Our starting design is a nanobody of 126 residues, modelled against a bacterial NADPH-dependent FMN reductase-like domain-containing protein.

Here is the target: MSKKILVVSTSLRADSNSDLLAEAFMNGAREAGHKVEKVSLKDKTIGFCRGCLACQKTGNCVIQDDAGGIVEKMLHADVLVFATPVYYYEMSGQMKTLLDRANPLYTADYAYRAVYLLATAADEDEHAIDGARKGLEGFIACFERAYLAGCIFAGGVDAPGMARGHSALEKAHEMGRQV

And here is the nanobody: QVQLQESGGGLVQAGGSLTLSCAVSGLTFGNSIMGWFRQAPGKEREFVAAIVWAGGYTYYTDSVKGRFTISRDNAKNTVFLQMNSLKPEDTAVYYCAAIRDGAGGDLRRAEDYDYWGQGTQVTVSS

This is the structural model for those sequences.
């Protein structure tokens, strides 16, 4: 069954390694007949959540920036995919900032169920993804109908573009096909 | 045709342990989700645990967290539910269930599961 997949590419770097994973996943998902949209945070303005909770009453954040449009796309997506570099063994700061702004979804009839994480790190150790995964799992846990469906990690990639030829690209592509 | 067959149910004293098994045939797993549900007499079927087949990620209802463990054996196409520290309120018929297309499914909702086993009785005596 065709799904609406939202891929959020969180790196701010040109030719970023995590964006290469995102593109591979998207290619696989398109081959499976899914509708795939990518949103890059590279050209977005996303302010910090102020913790006011007005959005839980109104369904909308009071801050007028790019987060609102992205959160609206998340609301209607059947599948969410987050691509992030690992910074200090966590998700990127801009990814976390976006997730904090997603509080309008807490009380909404969101469509998403399966959530995927695609991460890259200079560190080769498979455990370099653990902090980012745990952080995303914390976000997912706030949404009763959602669950983490898969993770792809590409270690040993530092400079932009190094992920070309990395075995994780084939894995991300196949994971996208399996959606 | 997909078939799910539970086994391992029985009578056990409170505080005891029991392992349920679910043999799965005819399912191409991919992004499938396997779940355990239970139904006590006079009550509605309720979610117990689920495992996302591909990644092995597990989810539990609050009342069983820390006591029950769902797991899988890929080679045998089998799902397990290890039940420890059993309480009389765990008494129920336990059902194995599957969502073929996990991406579209709410793993906690019985209505989203496509295939069901026949159930196995677990009775916990005080």
């Amino acid at each position: 069954m065709s799904k609406k997949i939202l891929v959020v590419s969180t790196s701010l770097r040109a030719d970023s390694n995590s964006d290469l994973l995102a593109e591979a996943f998207m290619n696989g998902a398109r081959e499976a007949g899914h509708k795939v949209e990518k949103v890059s945070l590279k050209d977005k303005t996303i302010g910090f959540c102020r913790g006011c909770l007005a959005c839980q009453k109104t369904g909308n954040c009071v801050i007028q920036d790019d987060a609102g449009g992205i959160v609206e796309k998340m609301l209607h997506a059947d599948v969410l995919v987050f691509a992030t570099p690992v910074y200090y063994y966590e998700m990127s700061g801009q990814m976390k900032t976006l997730l904090d702004r997603a509080n309008p979804l807490y009380t909404a009839d969101y469509a998403y169920r399966a959530v995927y994480l695609l991460a890259t790190a200079a560190d080769e150790d498979e455990h370099a993804i653990d902090g980012a995964r745990k952080g995303l799992e914390g976000f997912i846990a706030c949404f009763e109908r959602a669950y983490l469906a898969g993770c792809i990690f590409a270690g040993g990639v530092d400079a932009p573009g190094m992920a070309r030829g990395h075995s994780a690209l084939e894995k991300a592509h196949e994971m996208g096909r399996q959606v | 045709q997909v078939q799910l067959q539970e086994s391992g149910g029985g009578l056990v004293q409170a505080g005891g342990s029991l392992t349920l098994s679910c043999a799965v045939s005819g399912l191409t797993f991919g992004n499938s989700i396997m779940g355990w549900f239970r139904q006590a007499p006079g009550k509605e079927r309720e979610f117990v645990a689920a495992i996302v087949w591909a990644g092995g990620y597990t989810y539990y209802t609050d009342s069983v967290k820390g006591r029950f463990t769902i797991s899988r054996d890929n080679a045998k196409n089998t799902v397990f539910l290890q039940m420890n520290s059993l309480k009389p309120e765990d008494t129920a018929v336990y059902y194995c269930a599957a969502i073929r297309d996990g991406a579209g499914g709410d793993l906690r909702r019985a209505e989203d599961y496509d295939y069901w086993g026949q159930g196995t009785q677990v009775t916990v005596s005080s």

We number residues sequentially along each chain, without an antibody numbering scheme. Every structure and every effect on binding here is a computed prediction, presumably a sensible guess, but never a measurement.

All three binding loops reach the target, and they meet around its Tyr147. The binder's Ile33 from CDR1, Val52 and Tyr59 from CDR2, and Leu107 from CDR3 lie against that tyrosine, while the backbone of Gly102 hydrogen-bonds to it. Next door, the binder's Tyr57 covers target residues Leu148 to Gly150, and Tyr59 hydrogen-bonds to the backbone of Leu148.

Farther out, the binder's Asp101 forms a salt bridge with target Lys3, and its Ala103 and Asp106 rest on target Val179 and Arg145, respectively. Binder Asn31 and Arg108 add hydrogen bonds to the target's backbone at Gln178 and Glu144.

Each variant is made from the best design so far, the incumbent, and compared with it.

## Gly104Glu

We begin in CDR3, where the binder's Gly104 only grazes the target's Lys3 and Arg113. Gly104Glu puts a negative charge near these two positive ones.

The variant ranks far worse, and the nanobody can no longer be placed with confidence. The charges look complementary, but the loop probably depends on glycine's small size or backbone freedom here.

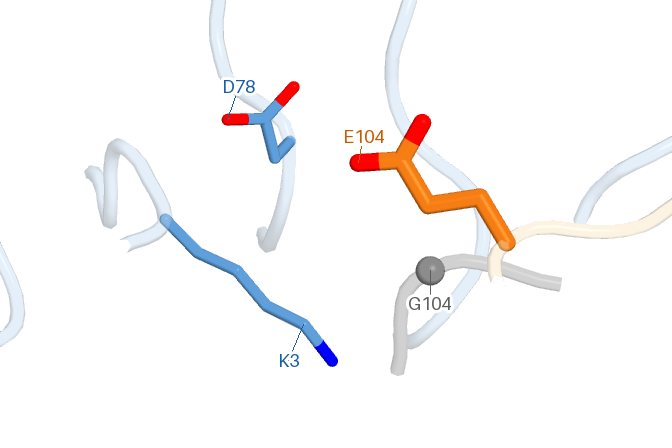
Gly104Glu, with the old residue in gray, the new side chain in orange, and the target's Lys3 and Asp78 in blue. Only one of the repeated predictions is pictured each time, with dashes for its possible hydrogen bonds; the text counts only contacts that most of the models share.

## Ile33Gly

Over in CDR1, Ile33 leans on the target's Tyr147. Ile33Gly takes its side chain away.

This ranks far worse than the incumbent, with no reliable pose. Losing the isoleucine likely opens a gap in the hydrophobic lining around the target's ring.

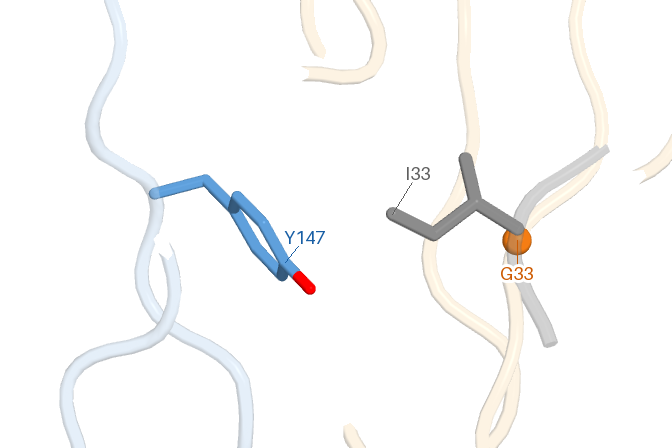
Ile33Gly laid onto the earlier design's pose, beside the target's Tyr147.

## Asp106Gly

The binder's Asp106, in CDR3, lies against target Arg145. What happens when Asp106Gly trades that contact for flexibility?

The design ranks far worse, and no convincing complex emerges. An acidic side chain suits an arginine neighbour, and a glycine may also leave this already glycine-rich loop too loose.

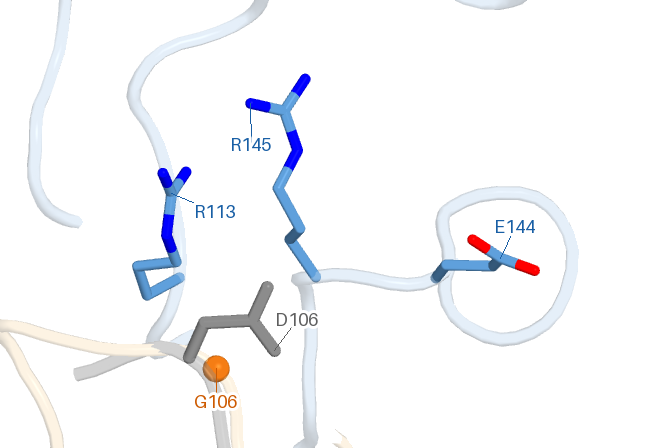
Asp106Gly with the target's Arg113, Glu144 and Arg145.

## Ser32Ala

Ser32, in the binder's CDR1, has no lasting contact with the target. Ser32Ala removes its hydroxyl.

The variant ranks better and becomes the incumbent. Alanine makes no steady contact either, so the interface does not explain the gain. Perhaps it helps CDR1 position the neighbouring Asn31 and Ile33.

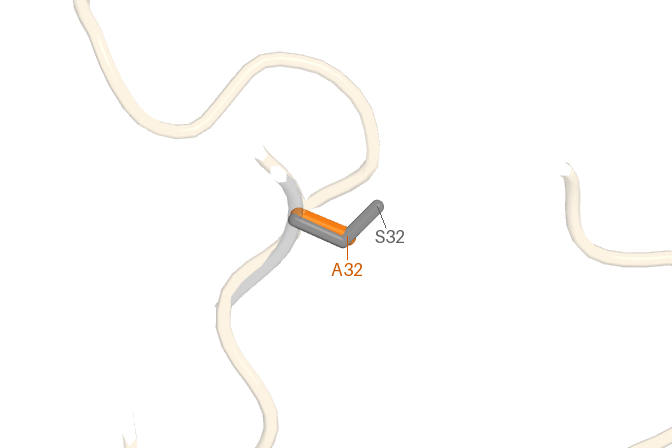
Ser32Ala, with no target residue near enough to draw.

## Ala103Ser

In this incumbent, Ala103 of CDR3 touches target Val179, and its backbone hydrogen-bonds to target Tyr147. Ala103Ser adds a hydroxyl.

It ranks better, so we carry it forward alongside Ser32Ala. Serine keeps the Val179 contact, lies against the target's Lys3 and hydrogen-bonds to it. Its backbone now pairs with that of target Ala114, in place of the bond to Tyr147. The likely benefit is a polar partner for the lysine at very little cost in space.

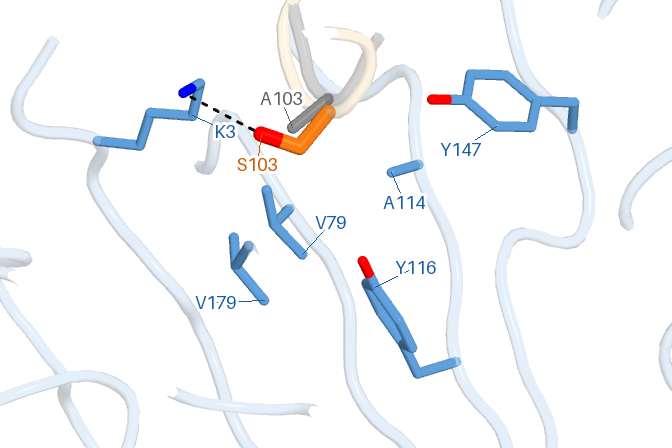
Ala103Ser among target residues including Lys3, Ala114, Tyr147 and Val179.

## Gly102Thr

One step back along CDR3, Gly102 hydrogen-bonds through its backbone to target Tyr147. Gly102Thr gives it a branched side chain.

The result ranks far worse. The backbone bond survives, so the contacts offer no explanation. Threonine may strain a turn that glycine makes easily.

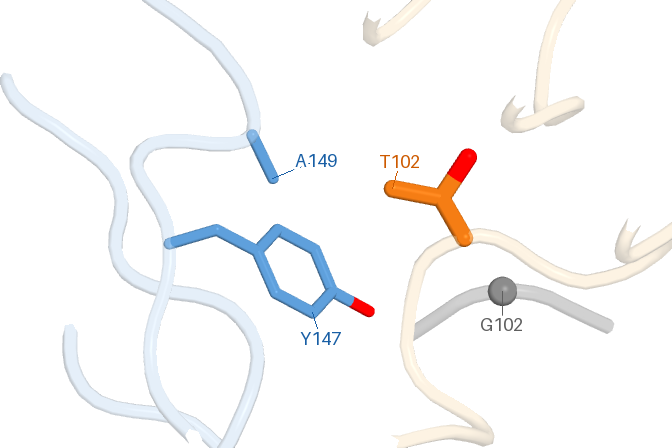
Gly102Thr beside the target's Tyr147 and Ala149.

## Ser103Gln

Now back to the binder's Ser103, which engages target Lys3, Ala114 and Val179. Ser103Gln keeps it polar and lengthens its reach.

Against the incumbent, this ranks far worse. Glutamine gives up all three partners, instead touching target Ala149 and making a backbone hydrogen bond to Tyr147. The binder's Arg108 gains a bond to the backbone of target Ala146, which does not make up the difference. Glutamine seems too long for serine's niche.

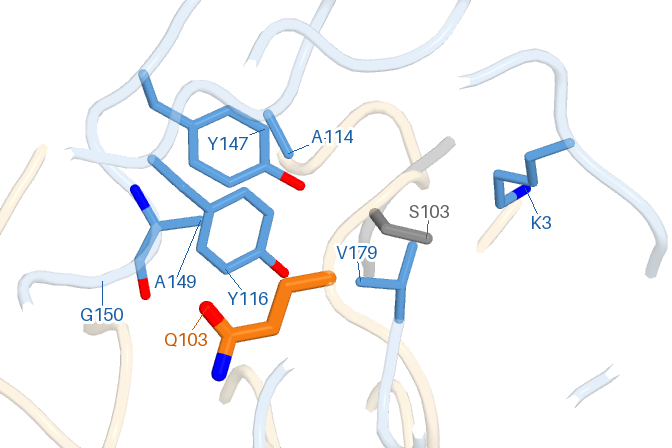
Ser103Gln with target residues including Lys3, Ala114, Tyr147 and Ala149.

## Val52Phe

In CDR2, Val52 sits against the target's Tyr147 and Ala149. Val52Phe offers them a larger, aromatic surface.

The variant ranks far worse, and its placement becomes uncertain. Valine presumably fills the available room already, so a ring would push the surfaces apart.

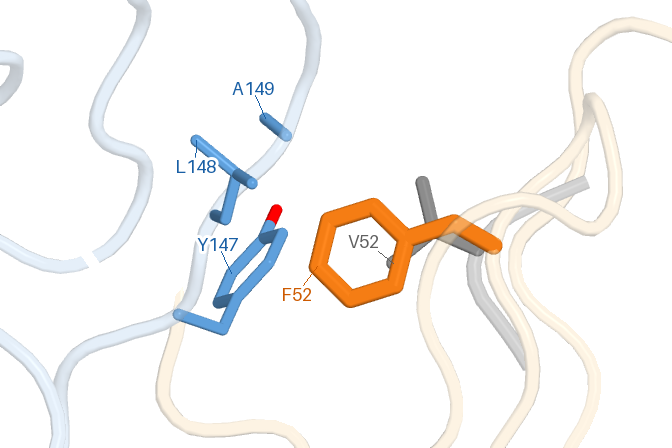
Val52Phe laid onto the earlier design's pose, with target Tyr147, Leu148 and Ala149.

## Ser103Leu

The binder's Ser103 has both a charged target neighbour, Lys3, and a greasy one, Val179. Ser103Leu makes the position hydrophobic.

It ranks far worse, without a trustworthy pose. Leucine's side chain cannot hydrogen-bond to the lysine, but neither could the original alanine's. Taken with glutamine, that points to size as the main problem.

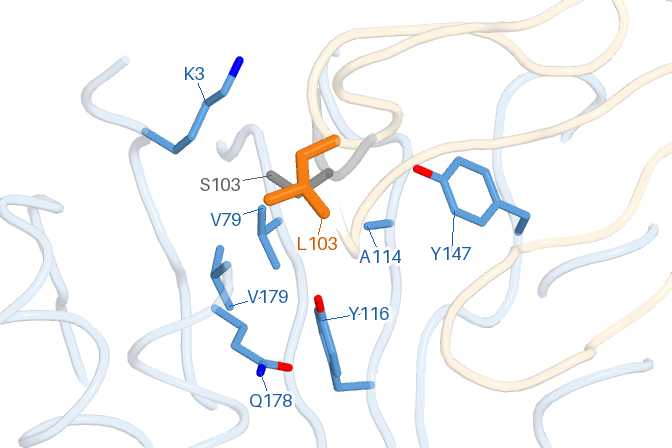
Ser103Leu amid target residues including Lys3, Val79, Ala114 and Val179.

## Gly104Val

We return to Gly104 of CDR3, at the fringe of target Lys3 and Arg113. Gly104Val introduces an uncharged side chain.

This too ranks far worse and yields no dependable complex. Since valine and glutamate fare alike, crowding or lost backbone freedom is a likelier cause than charge.

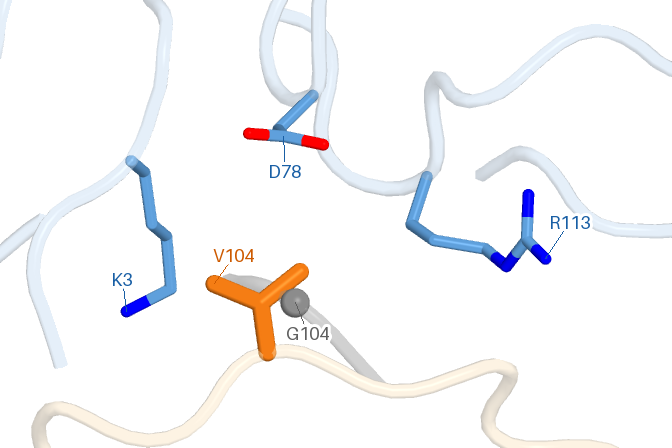
Gly104Val laid onto the earlier design's pose, near target Lys3, Asp78 and Arg113.

## Tyr57Gln

The ring of Tyr57, in CDR2, lies across target Leu148, Ala149 and Gly150. Tyr57Gln swaps it for a flexible amide.

The variant ranks worse. The nanobody adopts a different pose, in which Gln57 only brushes target Ala141. That suggests the ring helps to set how the binder sits.

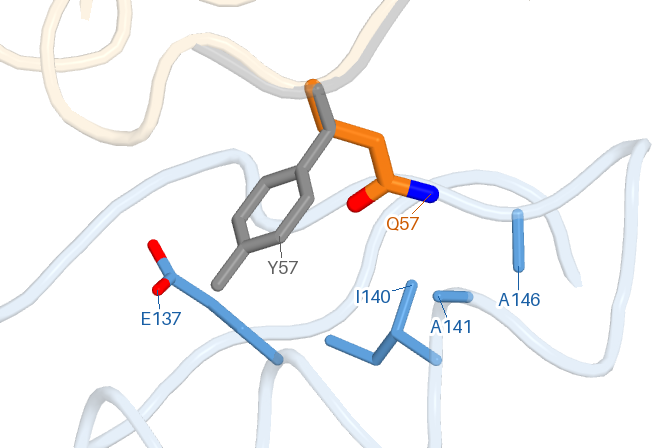
Tyr57Gln, with the old binder laid onto the new pose, near target Glu137, Ile140, Ala141 and Ala146.

## Asp101Asn

Recall the salt bridge between the binder's Asp101 and the target's Lys3. Asp101Asn keeps roughly the same shape and removes the charge.

The neutral version ranks far worse. Asn101 merely skims target Val179, and both the salt bridge and Ser103's hydrogen bond to Lys3 disappear, although binder Gly105 gains a backbone bond to target Tyr147. The charge probably holds the lysine where serine can reach it too.

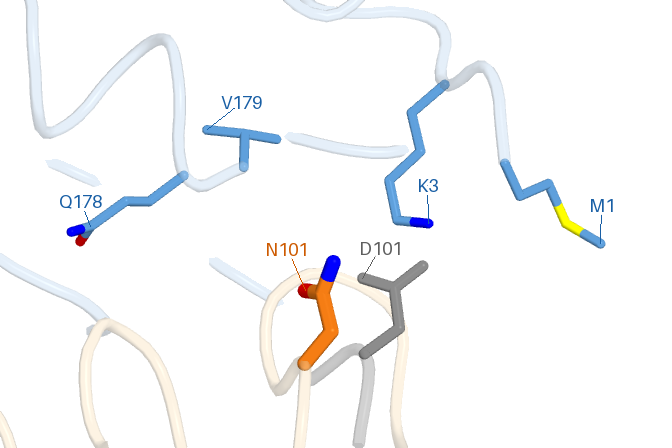
Asp101Asn with the target's Met1, Lys3, Gln178 and Val179.

## Gly105Val

Gly105, in CDR3, makes only glancing contact with target Arg113 and Tyr147. Gly105Val adds a branched hydrophobic group.

This variant ranks far worse. Valine lightly touches the same residues plus target Arg145, which hardly accounts for the drop. Its bulk or branching may distort the loop.

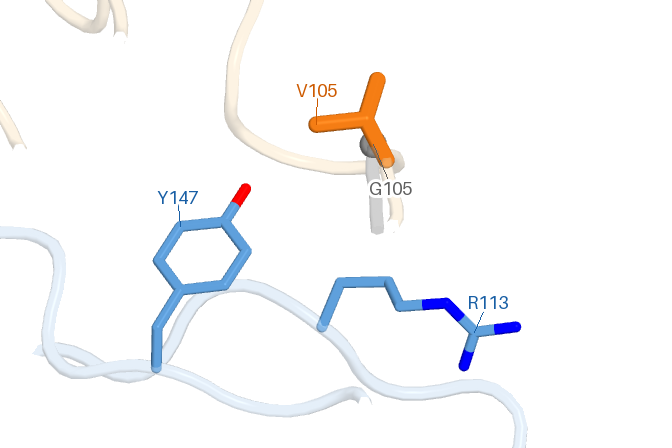
Gly105Val near the target's Arg113 and Tyr147.

## Tyr57Leu

Consider again the binder's Tyr57, spread over target Leu148 to Gly150. Tyr57Leu replaces the ring with an aliphatic side chain.

Leucine ranks far worse. Yet it covers the same stretch, and binder Asn31 even picks up a contact with target Val179, so the contacts leave the loss unexplained. A flat ring may fit this surface in a way that neither leucine nor glutamine can.

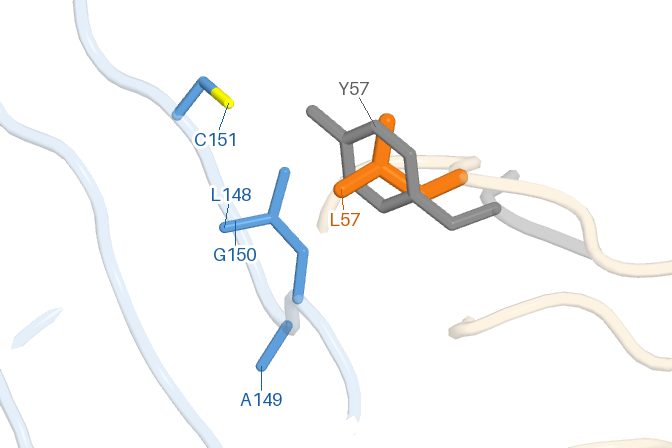
Tyr57Leu against the target's Leu148, Ala149, Gly150 and Cys151.

## Ile33Asp

Ile33 of CDR1 is part of the cluster around target Tyr147. Ile33Asp puts a carboxylate beside that tyrosine.

The design ranks far worse, and no pose is predicted with confidence. Like glycine, aspartate withdraws hydrophobic surface, and it probably adds the cost of burying a charge.

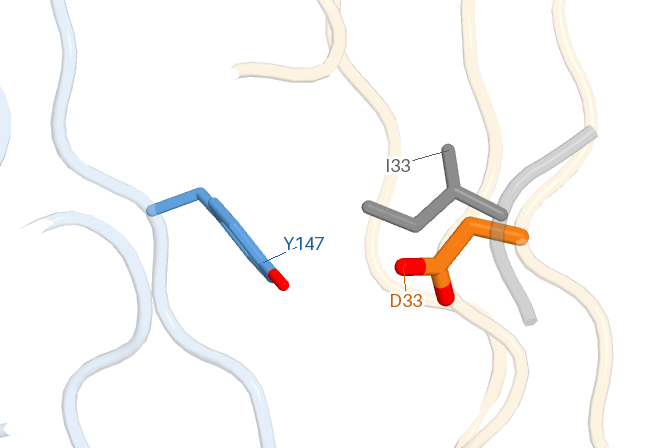
Ile33Asp laid onto the earlier design's pose, next to target Tyr147.

## Asp101Arg

With Asp101Arg, the CDR3 residue that pairs with target Lys3 becomes longer and positive.

The reversal ranks far worse. Arg101 finds no stable partner and the pose shifts. The binder's Ser103 loses its bond to Lys3, and its Tyr57 slips off target Ala149 and Gly150. As with asparagine, the missing salt bridge is the likely cause, perhaps compounded by repulsion.

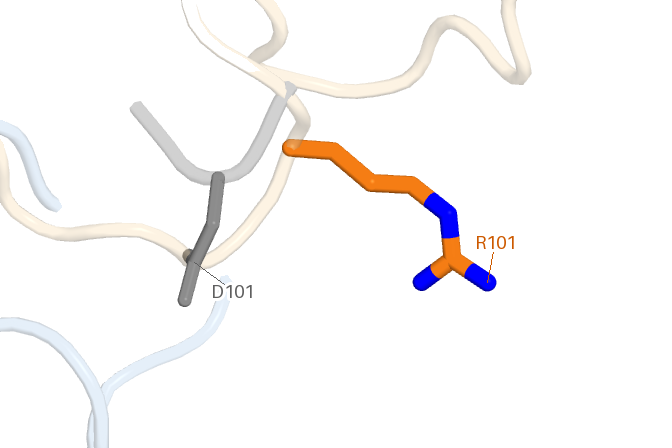
Asp101Arg, with the old binder laid onto the new pose and no target residue close enough to draw.

## Gly105Ala

The binder's Gly105 still sits just within reach of target Arg113 and Tyr147. Gly105Ala gives it a methyl group.

This ranks better and takes over as the incumbent. Alanine brushes target Arg113, Arg145 and Tyr147, just as valine does, so contacts cannot separate the two. A methyl may steady the loop where a branched group overloads it.

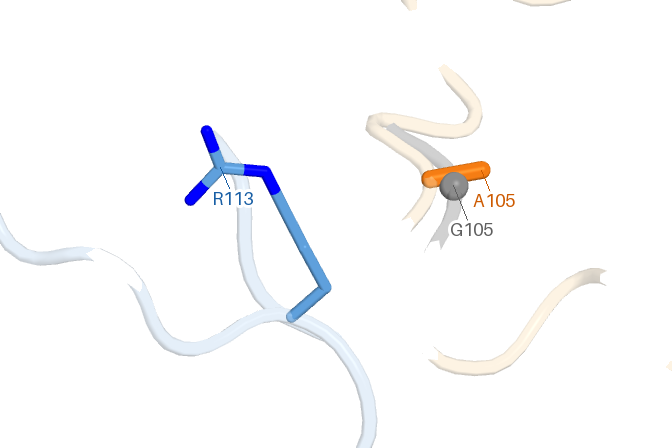
Gly105Ala beside the target's Arg113.

## What this target wants

The best design overall carries Ser32Ala/Ala103Ser/Gly105Ala. It ranks far better than the start, and its interface is predicted with confidence.

Here is its sequence: QVQLQESGGGLVQAGGSLTLSCAVSGLTFGNAIMGWFRQAPGKEREFVAAIVWAGGYTYYTDSVKGRFTISRDNAKNTVFLQMNSLKPEDTAVYYCAAIRDGSGADLRRAEDYDYWGQGTQVTVSS

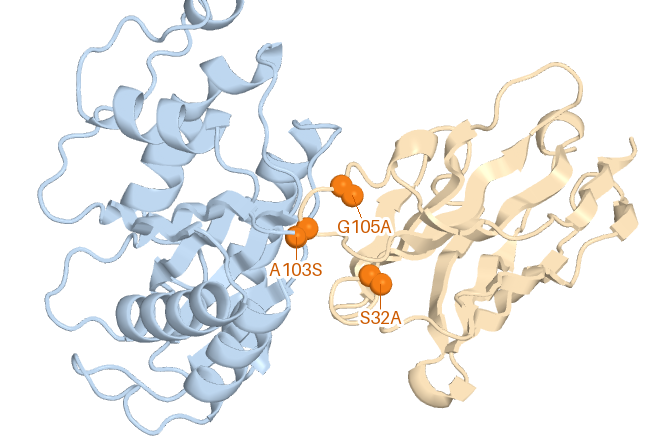
The whole final complex, with the target in pale blue, the binder in pale orange, and the Ser32Ala/Ala103Ser/Gly105Ala side chains as orange spheres.

So what do the predictions favor? First, a snug hydrophobic surround for the target's Tyr147. On the binder, that means isoleucine at 33 rather than glycine or an acid, and a compact valine at 52 rather than a ring. Tyr59 and Leu107 complete the cluster, though neither is tested here. Beside it, they favor tyrosine at binder position 57, covering target Leu148 to Gly150 and, in the final design, hydrogen-bonding to the backbone of Cys151.

Second, they favor partners for the target's Lys3: a negative charge at binder position 101 and a small hydrogen-bonding serine at 103. Binder Asp106 is also worth keeping against target Arg145.

Third, they favor small residues in the binder's loops, with glycine at 102 and 104 and alanine at 32 and 105. Each gain in predicted binding comes from adding or removing a single non-hydrogen atom. The things to avoid are stripping the packing around Tyr147, neutralizing or reversing the charge that faces Lys3, and putting bulky or branched side chains anywhere from binder position 102 to 105.